# Side-chain changes in a nanobody against an Immunity protein 35 domain

A tryptophan on a strand of the target offered its broad indole ring to the binder, with a second tryptophan and a tyrosine close by. The target was an Immunity protein 35 domain-containing protein from a Pseudonocardiaceae bacterium, possibly a single domain of it, and the binder was a nanobody. Every verdict on binding came from a computed assessment of the interface, and the structures too were predicted rather than measured.

The target sequence was: MNLHVLDETLRRLGIPTTLVSLGSGVDSAWCVVPADSGSWEVYWLSQGTTYSHVVLDDEPTACYCLLGKLVYDQVLAGEFELPG

The starting nanobody was: QVQLQESGGGLVQAGGSLRLSCAASGRTSFVLGFGWFRQAPGKEREFVAAIRRKSGSTKYVDSVKGRFTISRDNSKNTVYLEMNSLKPEDTAVYYCGAQVAFAGLLTDINLYTYWGQGTQVTVSS

The two are predicted to dock like this:
């Protein structure tokens, strides 16, 4: 898992690209960005403040984290229905 | 790309009632929650009430509990604020907002990405 595969996966799931920013911080989006330490960060960004901010050891872990947040948001929105 | 349009504001006597509506259009399927905020002259916009789109879970500011009711009609993509026992201090422009990420609290104004233009509520004594 890397940023390229994550981007393709989100598009195949029909998740709007306006909800995410891969590689940089963008307002009103879930962001996954590399940090100076070689770690990776995942957060929602709004007006200079980060929300649900986590720091992760590497790119694959950060990509899985963001994917999980976005898929769960789609379940909460009713776009993905759970069987059963 | 969510558009919100408020309606139902107006002038009402203290003790009266109003029902505000907020119609959502555009990419509404990705909205996770709606909120009502209000701004009185010379004051900051403040939280009033919010509702989660799917669960219907609600939050209210203490000053309106028991008097205001937020509700949602999922089939119409519309959220309502029923305001009863109105007081002059409820006078404000009321704004509808939408959250598109589960990143924090329904009460946090900074987590609302889309906003309506507002509807004036004036409560005379």
């Amino acid at each position: 898992m890397n940023l390229h595969v994550l981007d393709e996966t989100l598009r195949r799931l029909g998740i709007p690209t306006t909800l995410v920013s891969l590689g940089s911080g963008v307002d009103s989006a879930w962001c996954v960005v590399p940090a100076d330490s070689g770690s990776w960060e995942v957060y929602w960004l709004s007006q200079g403040t980060t929300y649900s901010h986590v720091v992760l050891d590497d790119e694959p872990t950060a990509c899985y984290c963001l994917l999980g947040k976005l898929v769960y948001d789609q379940v909460l929105a009713g776009e993905f229905e759970l069987p059963g | 790309q969510v558009q919100l349009q408020e309606s139902g504001g107006g002038l009402v006597q203290a003790g009266g009632s109003l029902r505000l509506s907020c119609a959502a259009s555009g990419r509404t399927s990705f909205v996770l929650g709606f909120g009502w905020f209000r701004q009185a002259p010379g004051k900051e916009r403040e939280f009033v009430a919010a509702i989660r789109r799917k669960s219907g879970s609600t939050k209210y500011v203490d000053s309106v509990k028991g008097r205001f009711t937020i509700s949602r009609d999922n089939s119409k993509n519309t959220v309502y604020l029923e305001m009863n026992s109105l007081k002059p201090e409820d006078t404000a422009v009321y704004y509808c907002g939408a959250q598109v990420a589960f990143a924090g609290l329904l009460t946090d104004i900074n987590l609302y990405t889309y906003w309506g233009q507002g509807t004036q509520v004036t409560v005379s004594s």

Numbering ran sequentially along each chain, not by an antibody scheme. That first tryptophan was the target's W44, and its companions were W30 and Y51. The site also included a helix bearing D73, L76 and A77, followed by a loop with E79. At the start, the nanobody's CDR3 covered the aromatic residues and reached the helix, while CDR1 and CDR2 gathered around the helix's end. Each mutant was made from the best design so far, the working design, and compared with it.

1. The first mutant combined A101P and A103P in CDR3, and the predicted effect was strongly negative. Both alanines had rested against the target's W30 and W44, and the backbone of A103 had hydrogen-bonded to target S52. The mutant could not be placed with confidence. Proline restricts the backbone, so two close together may have distorted the loop, though either one's share was unknown.

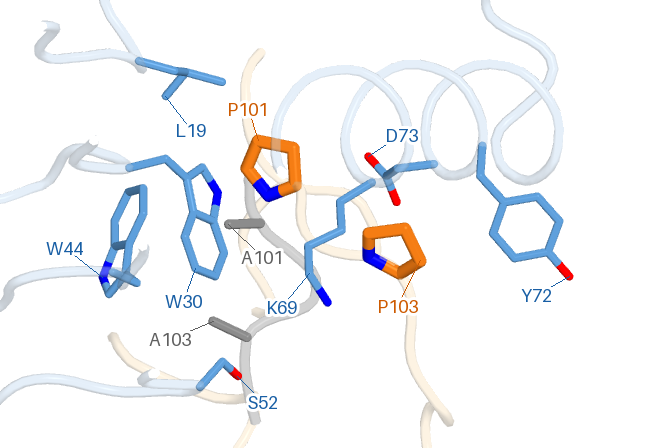
Binder changes A101P and A103P, with old side chains in gray, new ones in orange, and target residues including W30, W44 and S52 in blue. Here and below, any dashes link polar atoms that lie close in one sampled model; only those that persist from model to model count as bonds in the text.

2. S29P in CDR1 with R53P in CDR2 was computed to be highly unfavorable. The binder's S29 had hydrogen-bonded to target E79, and its R53 to the backbone of target A77. Proline can donate neither bond and might also have bent the loops, but there was no reliable pose in which to check.

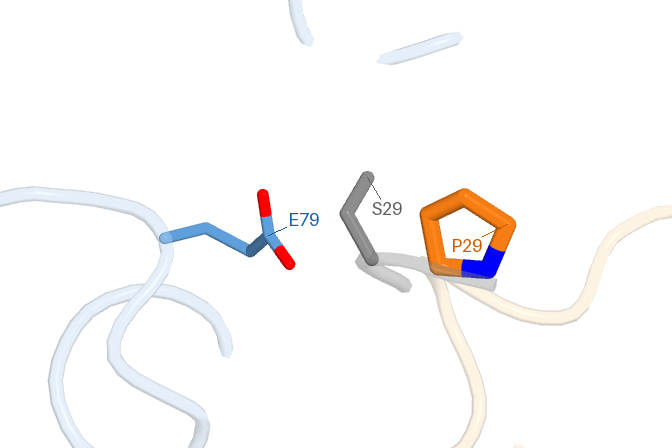
Binder change S29P beside the target's E79.

3. The CDR1 pair S29I and F30W was predicted to be deleterious. Isoleucine lacked the hydroxyl that serine had offered to target E79, and tryptophan enlarged a ring that had lain against the target's P16, Q74 and E79. A lost bond and crowding were both plausible causes, since the new arrangement remained uncertain.

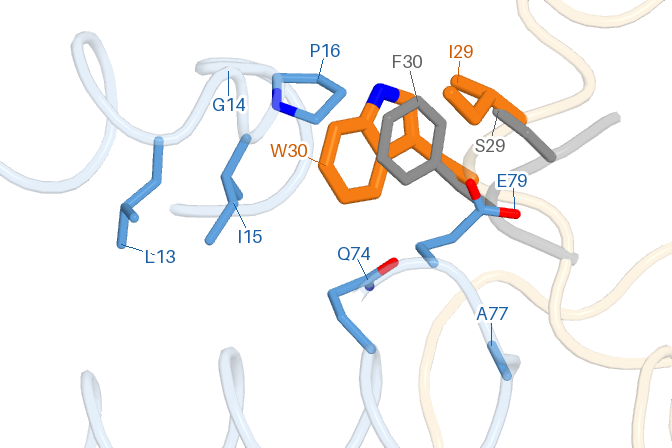
Binder changes F30W and S29I among target residues including P16, Q74 and E79.

4. For S29N together with L111V in CDR3, the predicted effect was negative. Asparagine kept the binder's position 29 polar but altered its reach toward target E79, while valine shortened a side chain that had leaned on target Y51. Either contact may have suffered; no dependable pose emerged. The starting nanobody was still the working design.

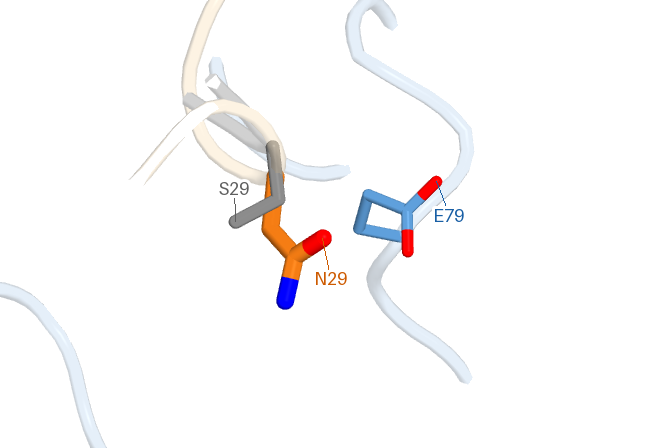
Binder change S29N next to the target's E79.

5. R52L in CDR2 and F102L in CDR3 were together predicted to be beneficial. The binder's position 52 made no lasting target contact before or after. Its F102 had packed against target Y72 and L76, with a backbone hydrogen bond to D73, whereas leucine only grazed the target's W30, D73 and L76. These thinner contacts did not explain the gain. Both changes entered the working design.

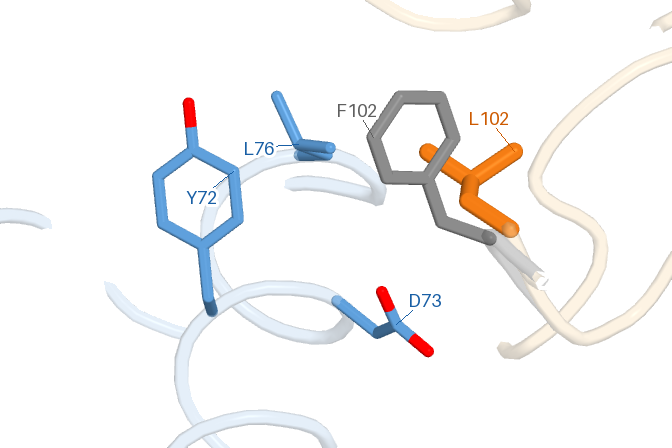
Binder change F102L with the target's Y72, D73 and L76.

6. S29N paired with A101D had a strongly negative predicted effect. The binder's S29 had still been bonded to target E79, and its A101 lay against the two target tryptophans. No trustworthy pose was found. Burying a carboxylate against those rings, near the target's acidic D73, would probably be costly, although the asparagine may have contributed too.

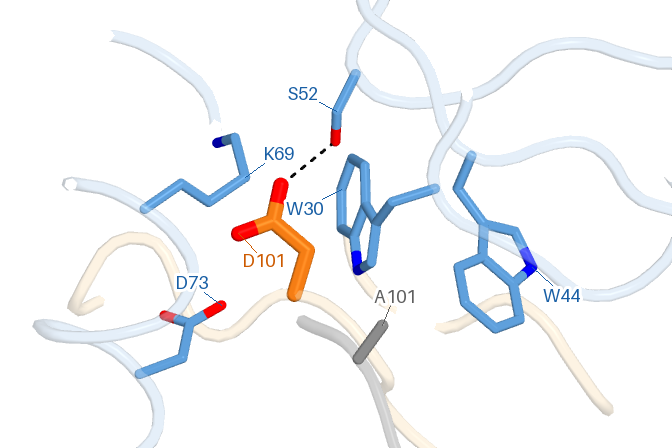
Binder change A101D near target residues including W30, W44 and D73.

7. Two leucines became isoleucines, L32I and L102I, and the result was computed to be unfavorable. The binder's I32 met target D73 and A77 just as leucine had. Its I102 replaced glancing contacts with packing on target L76 and a backbone hydrogen bond to D73. The contacts gave no clear reason for the setback; branching next to the backbone may have suited one of the loops less well.

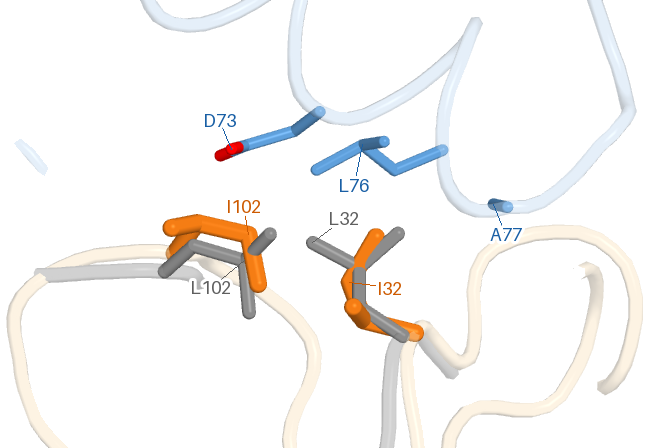
Binder changes L102I and L32I with the target's D73, L76 and A77.

8. L32N, again with L102I, was predicted to be severely deleterious. The binder's L32 had packed against target D73 and A77, and the mutant had no well-defined placement. Because it differed from the previous mutant only at position 32, the further decline pointed to asparagine. A polar amide was presumably a poor substitute for an aliphatic group against this helix.

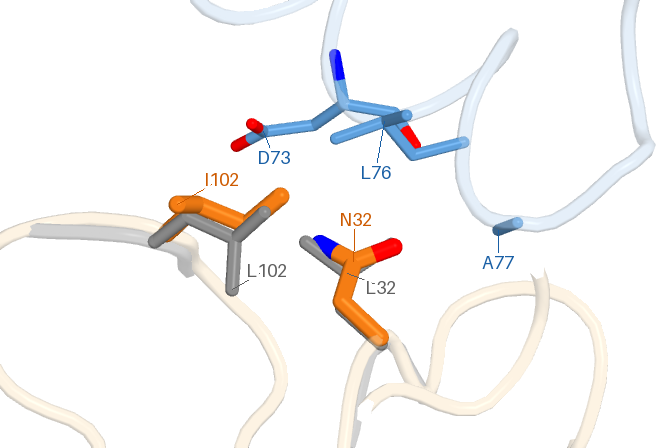
Binder changes L102I and L32N alongside the target's D73, L76 and A77.

9. The combination of L32E and D108N was computed to be very unfavorable. Glutamate put a negative charge where the binder's leucine had touched target D73, while its D108 had only brushed target Y51. Repulsion and lost hydrophobic packing at position 32 seemed a reasonable inference, though no convincing pose was available to support it.

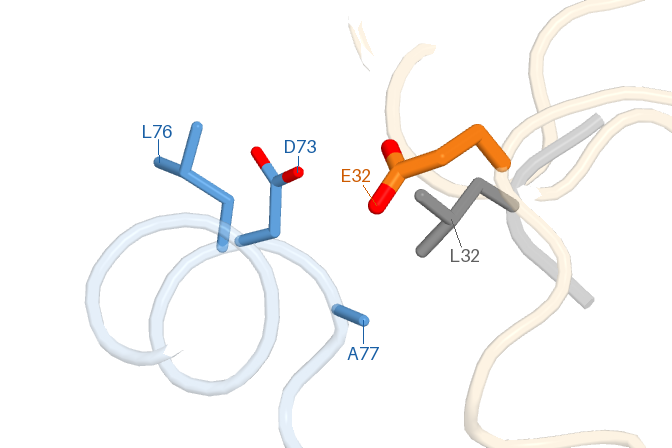
Binder change L32E near the target's D73, L76 and A77.

10. With S55G in CDR2 and A103P in CDR3, the predicted effect was positive. The binder's S55 had made no steady contact, but G55 formed a backbone-to-backbone hydrogen bond with target A77. Position 103 left the target's W30, W44 and S52, and the proline settled against D73, L76 and A77 on the helix. Binder R53 also gained a salt bridge to target E79, and L102 now lay on the target's aromatic patch. Proline was therefore acceptable at 103 in this setting, which cast suspicion on A101P in the first mutant. Both changes were carried forward, with the credit undivided.

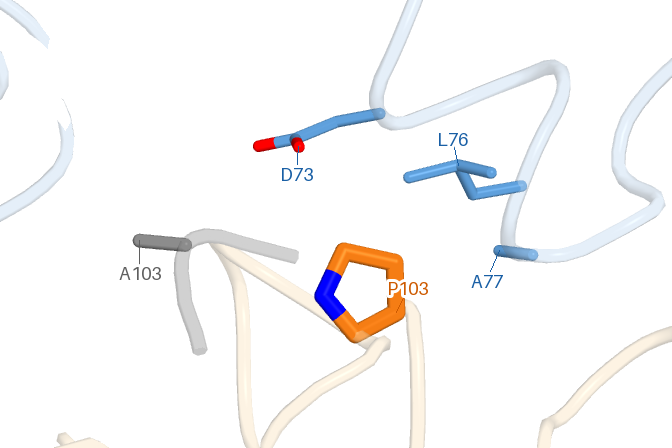
Binder change A103P with the target's D73, L76 and A77, the old binder laid onto the new pose.

11. S29N with D108F was predicted to be strongly deleterious. The binder's N29 touched target E79, which S29 no longer did, and F108 merely skimmed target Y51, as aspartate had. Elsewhere, binder R53 and K54 gained hydrogen bonds to the target backbone, but R27, F30 and K54 lost their packing on target P16, I15 and E79, respectively. Those losses may have outweighed the gains.

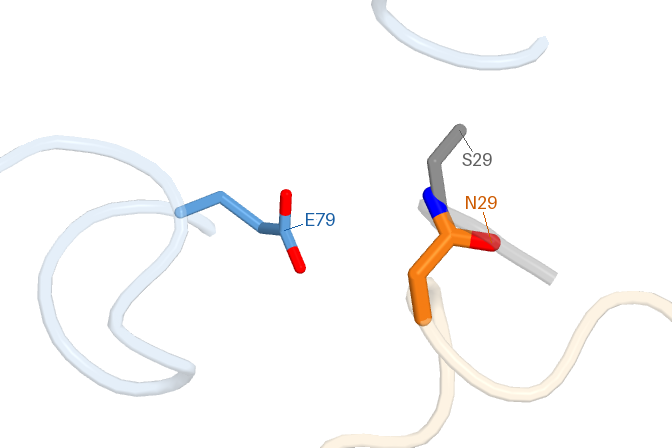
Binder change S29N with the target's E79.

12. The CDR3 changes L106I and I109L were predicted to be neutral. Neither binder position held a steady target contact with either side chain, and both kept their size and hydrophobic character. The backbone bond between binder G55 and target A77 disappeared without evident cost. The working design stayed as it was.

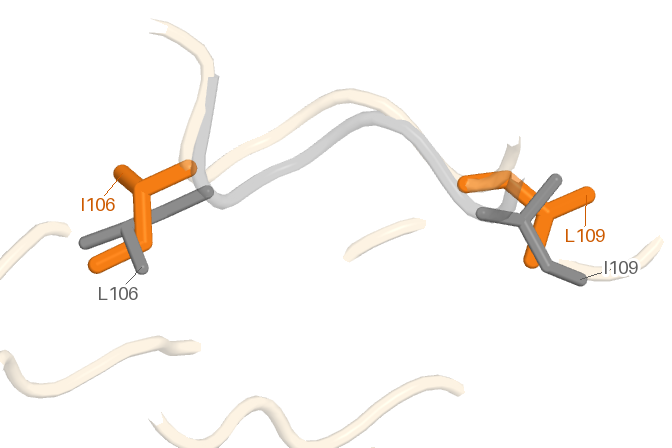
Binder changes L106I and I109L, with no target residue close enough to be drawn.

13. When D108F was joined to I109L, the predicted effect was negative. The binder's F108 now packed properly on target Y51, while position 109 stayed out of contact. The pose shifted, however, bringing new contacts with the target's L76, A77 and E79 but again costing binder R27, F30 and K54 their packing on target P16, I15 and E79. Both D108F mutants shared these losses, suggesting that the ring drew the binder out of position.

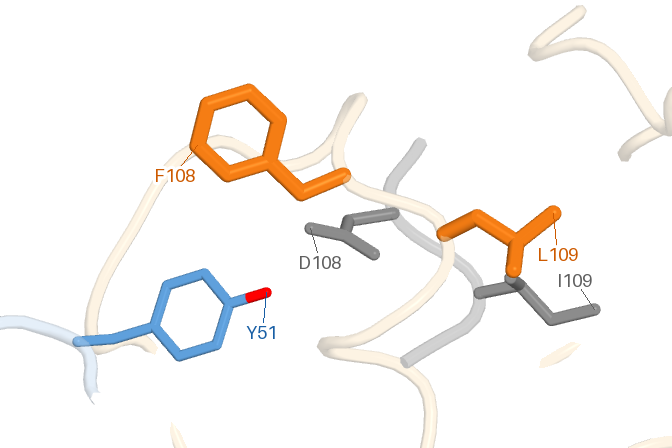
Binder changes D108F and I109L with the target's Y51.

14. A mutant carrying G55A and L111F was computed to be highly unfavorable. The binder's G55 had bonded to the backbone of target A77, and its L111 had rested on target Y51. Afterward, no binding arrangement could be assigned confidently. The larger ring may have crowded the tyrosine, but its effect could not be separated from that of the alanine.

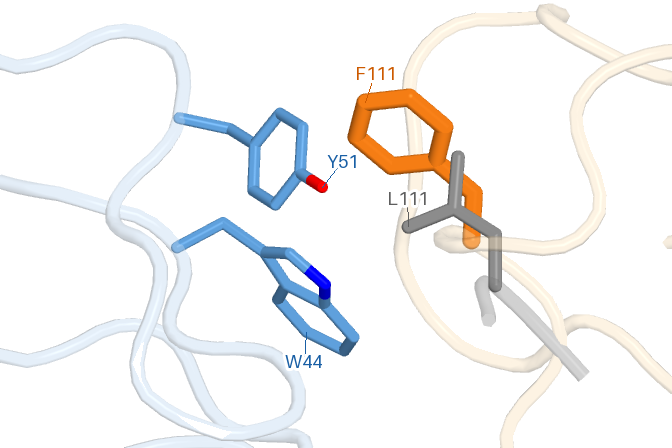
Binder change L111F beside the target's W44 and Y51.

15. R53Q and L102Y together had a large negative predicted effect. The binder's Q53 touched target A77 in place of the salt bridge to E79. Its Y102 kept the backbone bond to target D73 but lay on L76, giving up leucine's packing on W30, W44 and Y51, and the whole pose moved. Like the original phenylalanine, tyrosine sat against the helix, hinting that leucine fitted the aromatic patch better than a ring did.

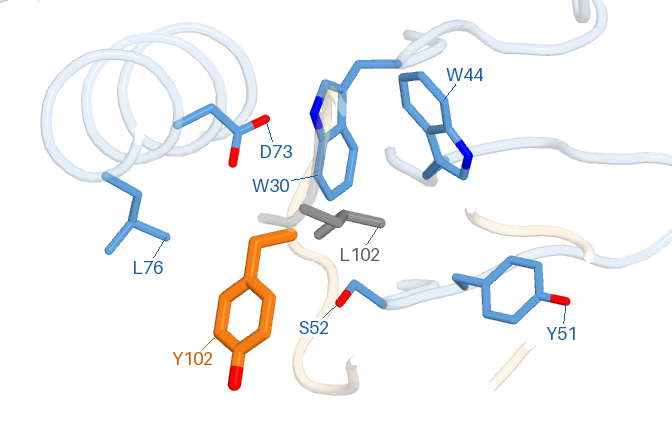
Binder change L102Y among target residues including W30, W44, Y51, D73 and L76.

16. L32Y in CDR1 with L105R in CDR3 was predicted to be severely deleterious. The binder's L32 had fitted against target D73 and A77, and its L105 had only just reached target Y51. The mutant yielded no credible pose. Tyrosine may have been too bulky beside the helix, or the charged arginine may have unsettled CDR3.

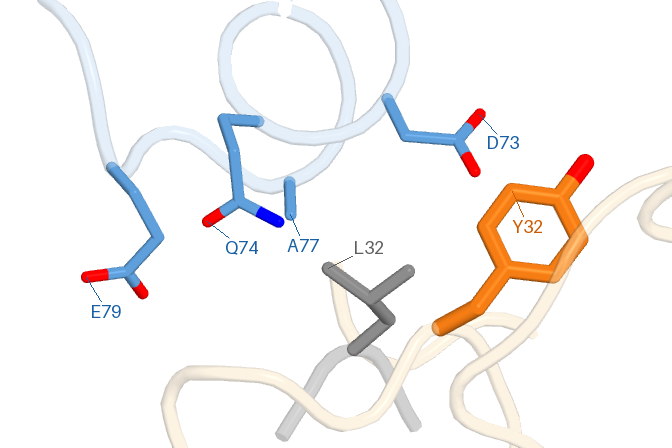
Binder change L32Y with the target's D73, Q74, A77 and E79.

17. The pair L52F and A101I was computed to be strongly unfavorable. The binder's L52 had lightly touched target L76 and A77, while A101 held its methyl group against target W30 and W44. Both changes added bulk, and the placement became uncertain. Proline, aspartate and isoleucine at 101 had each accompanied a steep decline, consistent with a space sized for alanine, although none was tested alone.

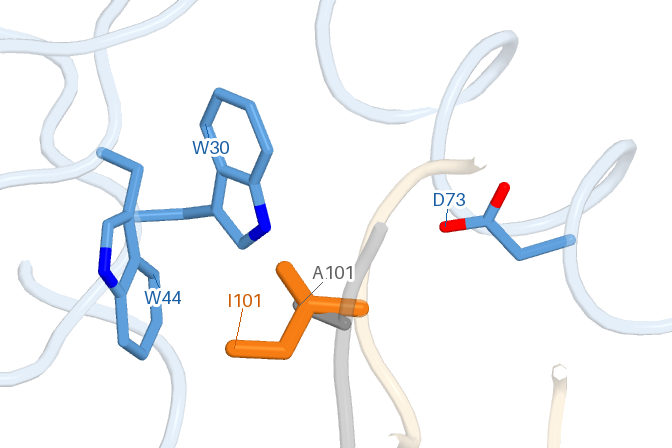
Binder change A101I beside the target's W30, W44 and D73.

18. G33A in CDR1 with L106I in CDR3 was computed to be favorable. Neither binder position contacted the target steadily before or after, and the salt bridge from binder R53 to target E79 was lost, so the contacts did not account for the improvement. L106I had earlier been part of a neutral pair, hinting that alanine helped, perhaps by steadying its loop, but no mutant isolated it. The working design took up both changes.

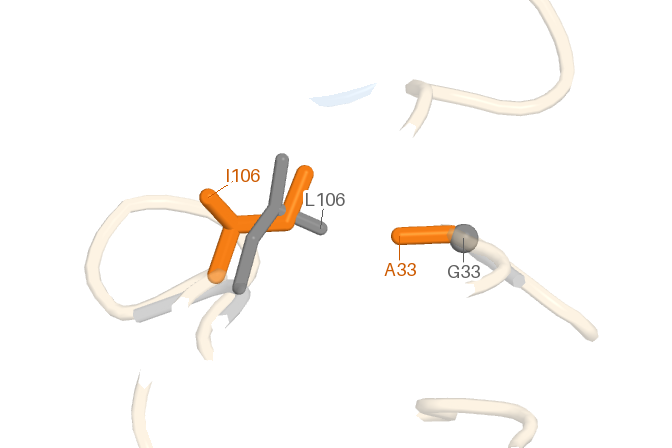
Binder changes G33A and L106I, with no target residue near enough to be shown.

19. G55S combined with G104A was predicted to be neutral. The binder's S55 kept the backbone bond to target A77 and added contact with G78, so that bond did not require glycine. Its A104 grazed target L76 as glycine had, while P103 lost its packing on target A77. These small differences may have balanced out, and neither change was kept.

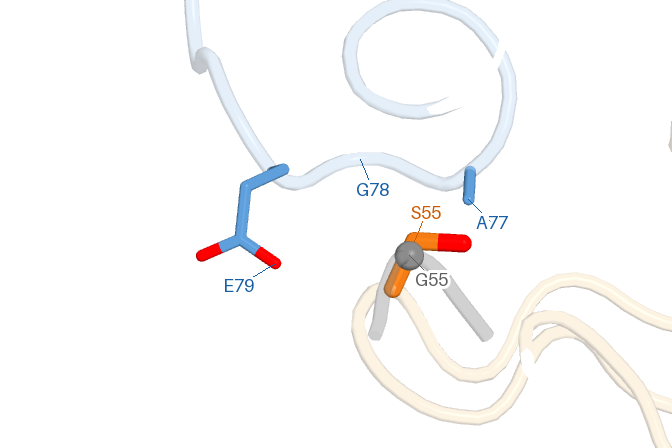
Binder change G55S with the target's A77, G78 and E79.

The best design was thus mutant 18, which carried G33A, R52L, S55G, F102L, A103P and L106I. It was computed to be far more favorable than the start, and its interface was predicted with confidence.

Its sequence was: QVQLQESGGGLVQAGGSLRLSCAASGRTSFVLAFGWFRQAPGKEREFVAAILRKGGSTKYVDSVKGRFTISRDNSKNTVYLEMNSLKPEDTAVYYCGAQVALPGLITDINLYTYWGQGTQVTVSS

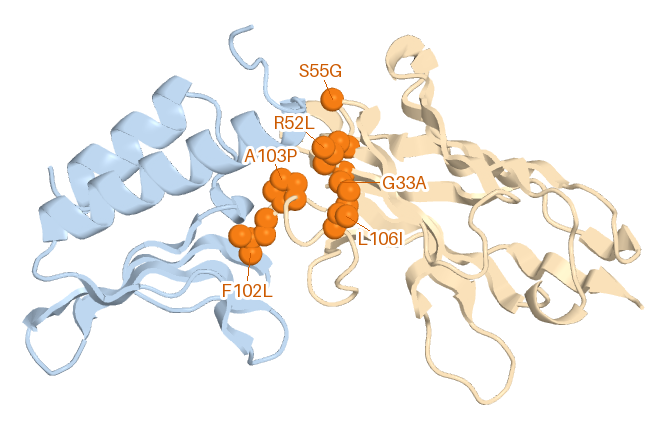
The whole final complex, with the target in pale blue, the binder in pale orange, and side chains that differ from the start as orange spheres.

So what did this target want from a binder? On its aromatic patch, the predictions favored compact aliphatic side chains from CDR3. The binder's V100 covered target L19 and W44, and a small A101 fitted against both tryptophans. Its L102 spanned target W30, W44 and Y51 while bonding through its backbone to D73, and L111 also leaned on target Y51. Against the target's helix, the favored residues were likewise nonpolar: the binder's L32, L52 and P103 converged on target A77. The binder's F30 laid its ring along target G14, I15 and P16.

Around this packing, hydrogen bonds joined binder G55 to target A77, binder N110 to target S46 and Y51, and the framework's Q1 to target T18. A salt bridge to target E79 appeared dispensable, and the favored A33 and I106 made no steady contact at all.

Because the changes came in pairs, the cautions remained inferences. The predictions disfavored mutants with bulk, charge or proline at binder position 101, a replacement for leucine at 32, 102 or 111, or phenylalanine at 108. Every mutant that replaced the binder's S29 also fared worse. Above all, they favored closely fitted hydrophobic side chains supported by backbone hydrogen bonds, rather than added aromatic rings or buried charges.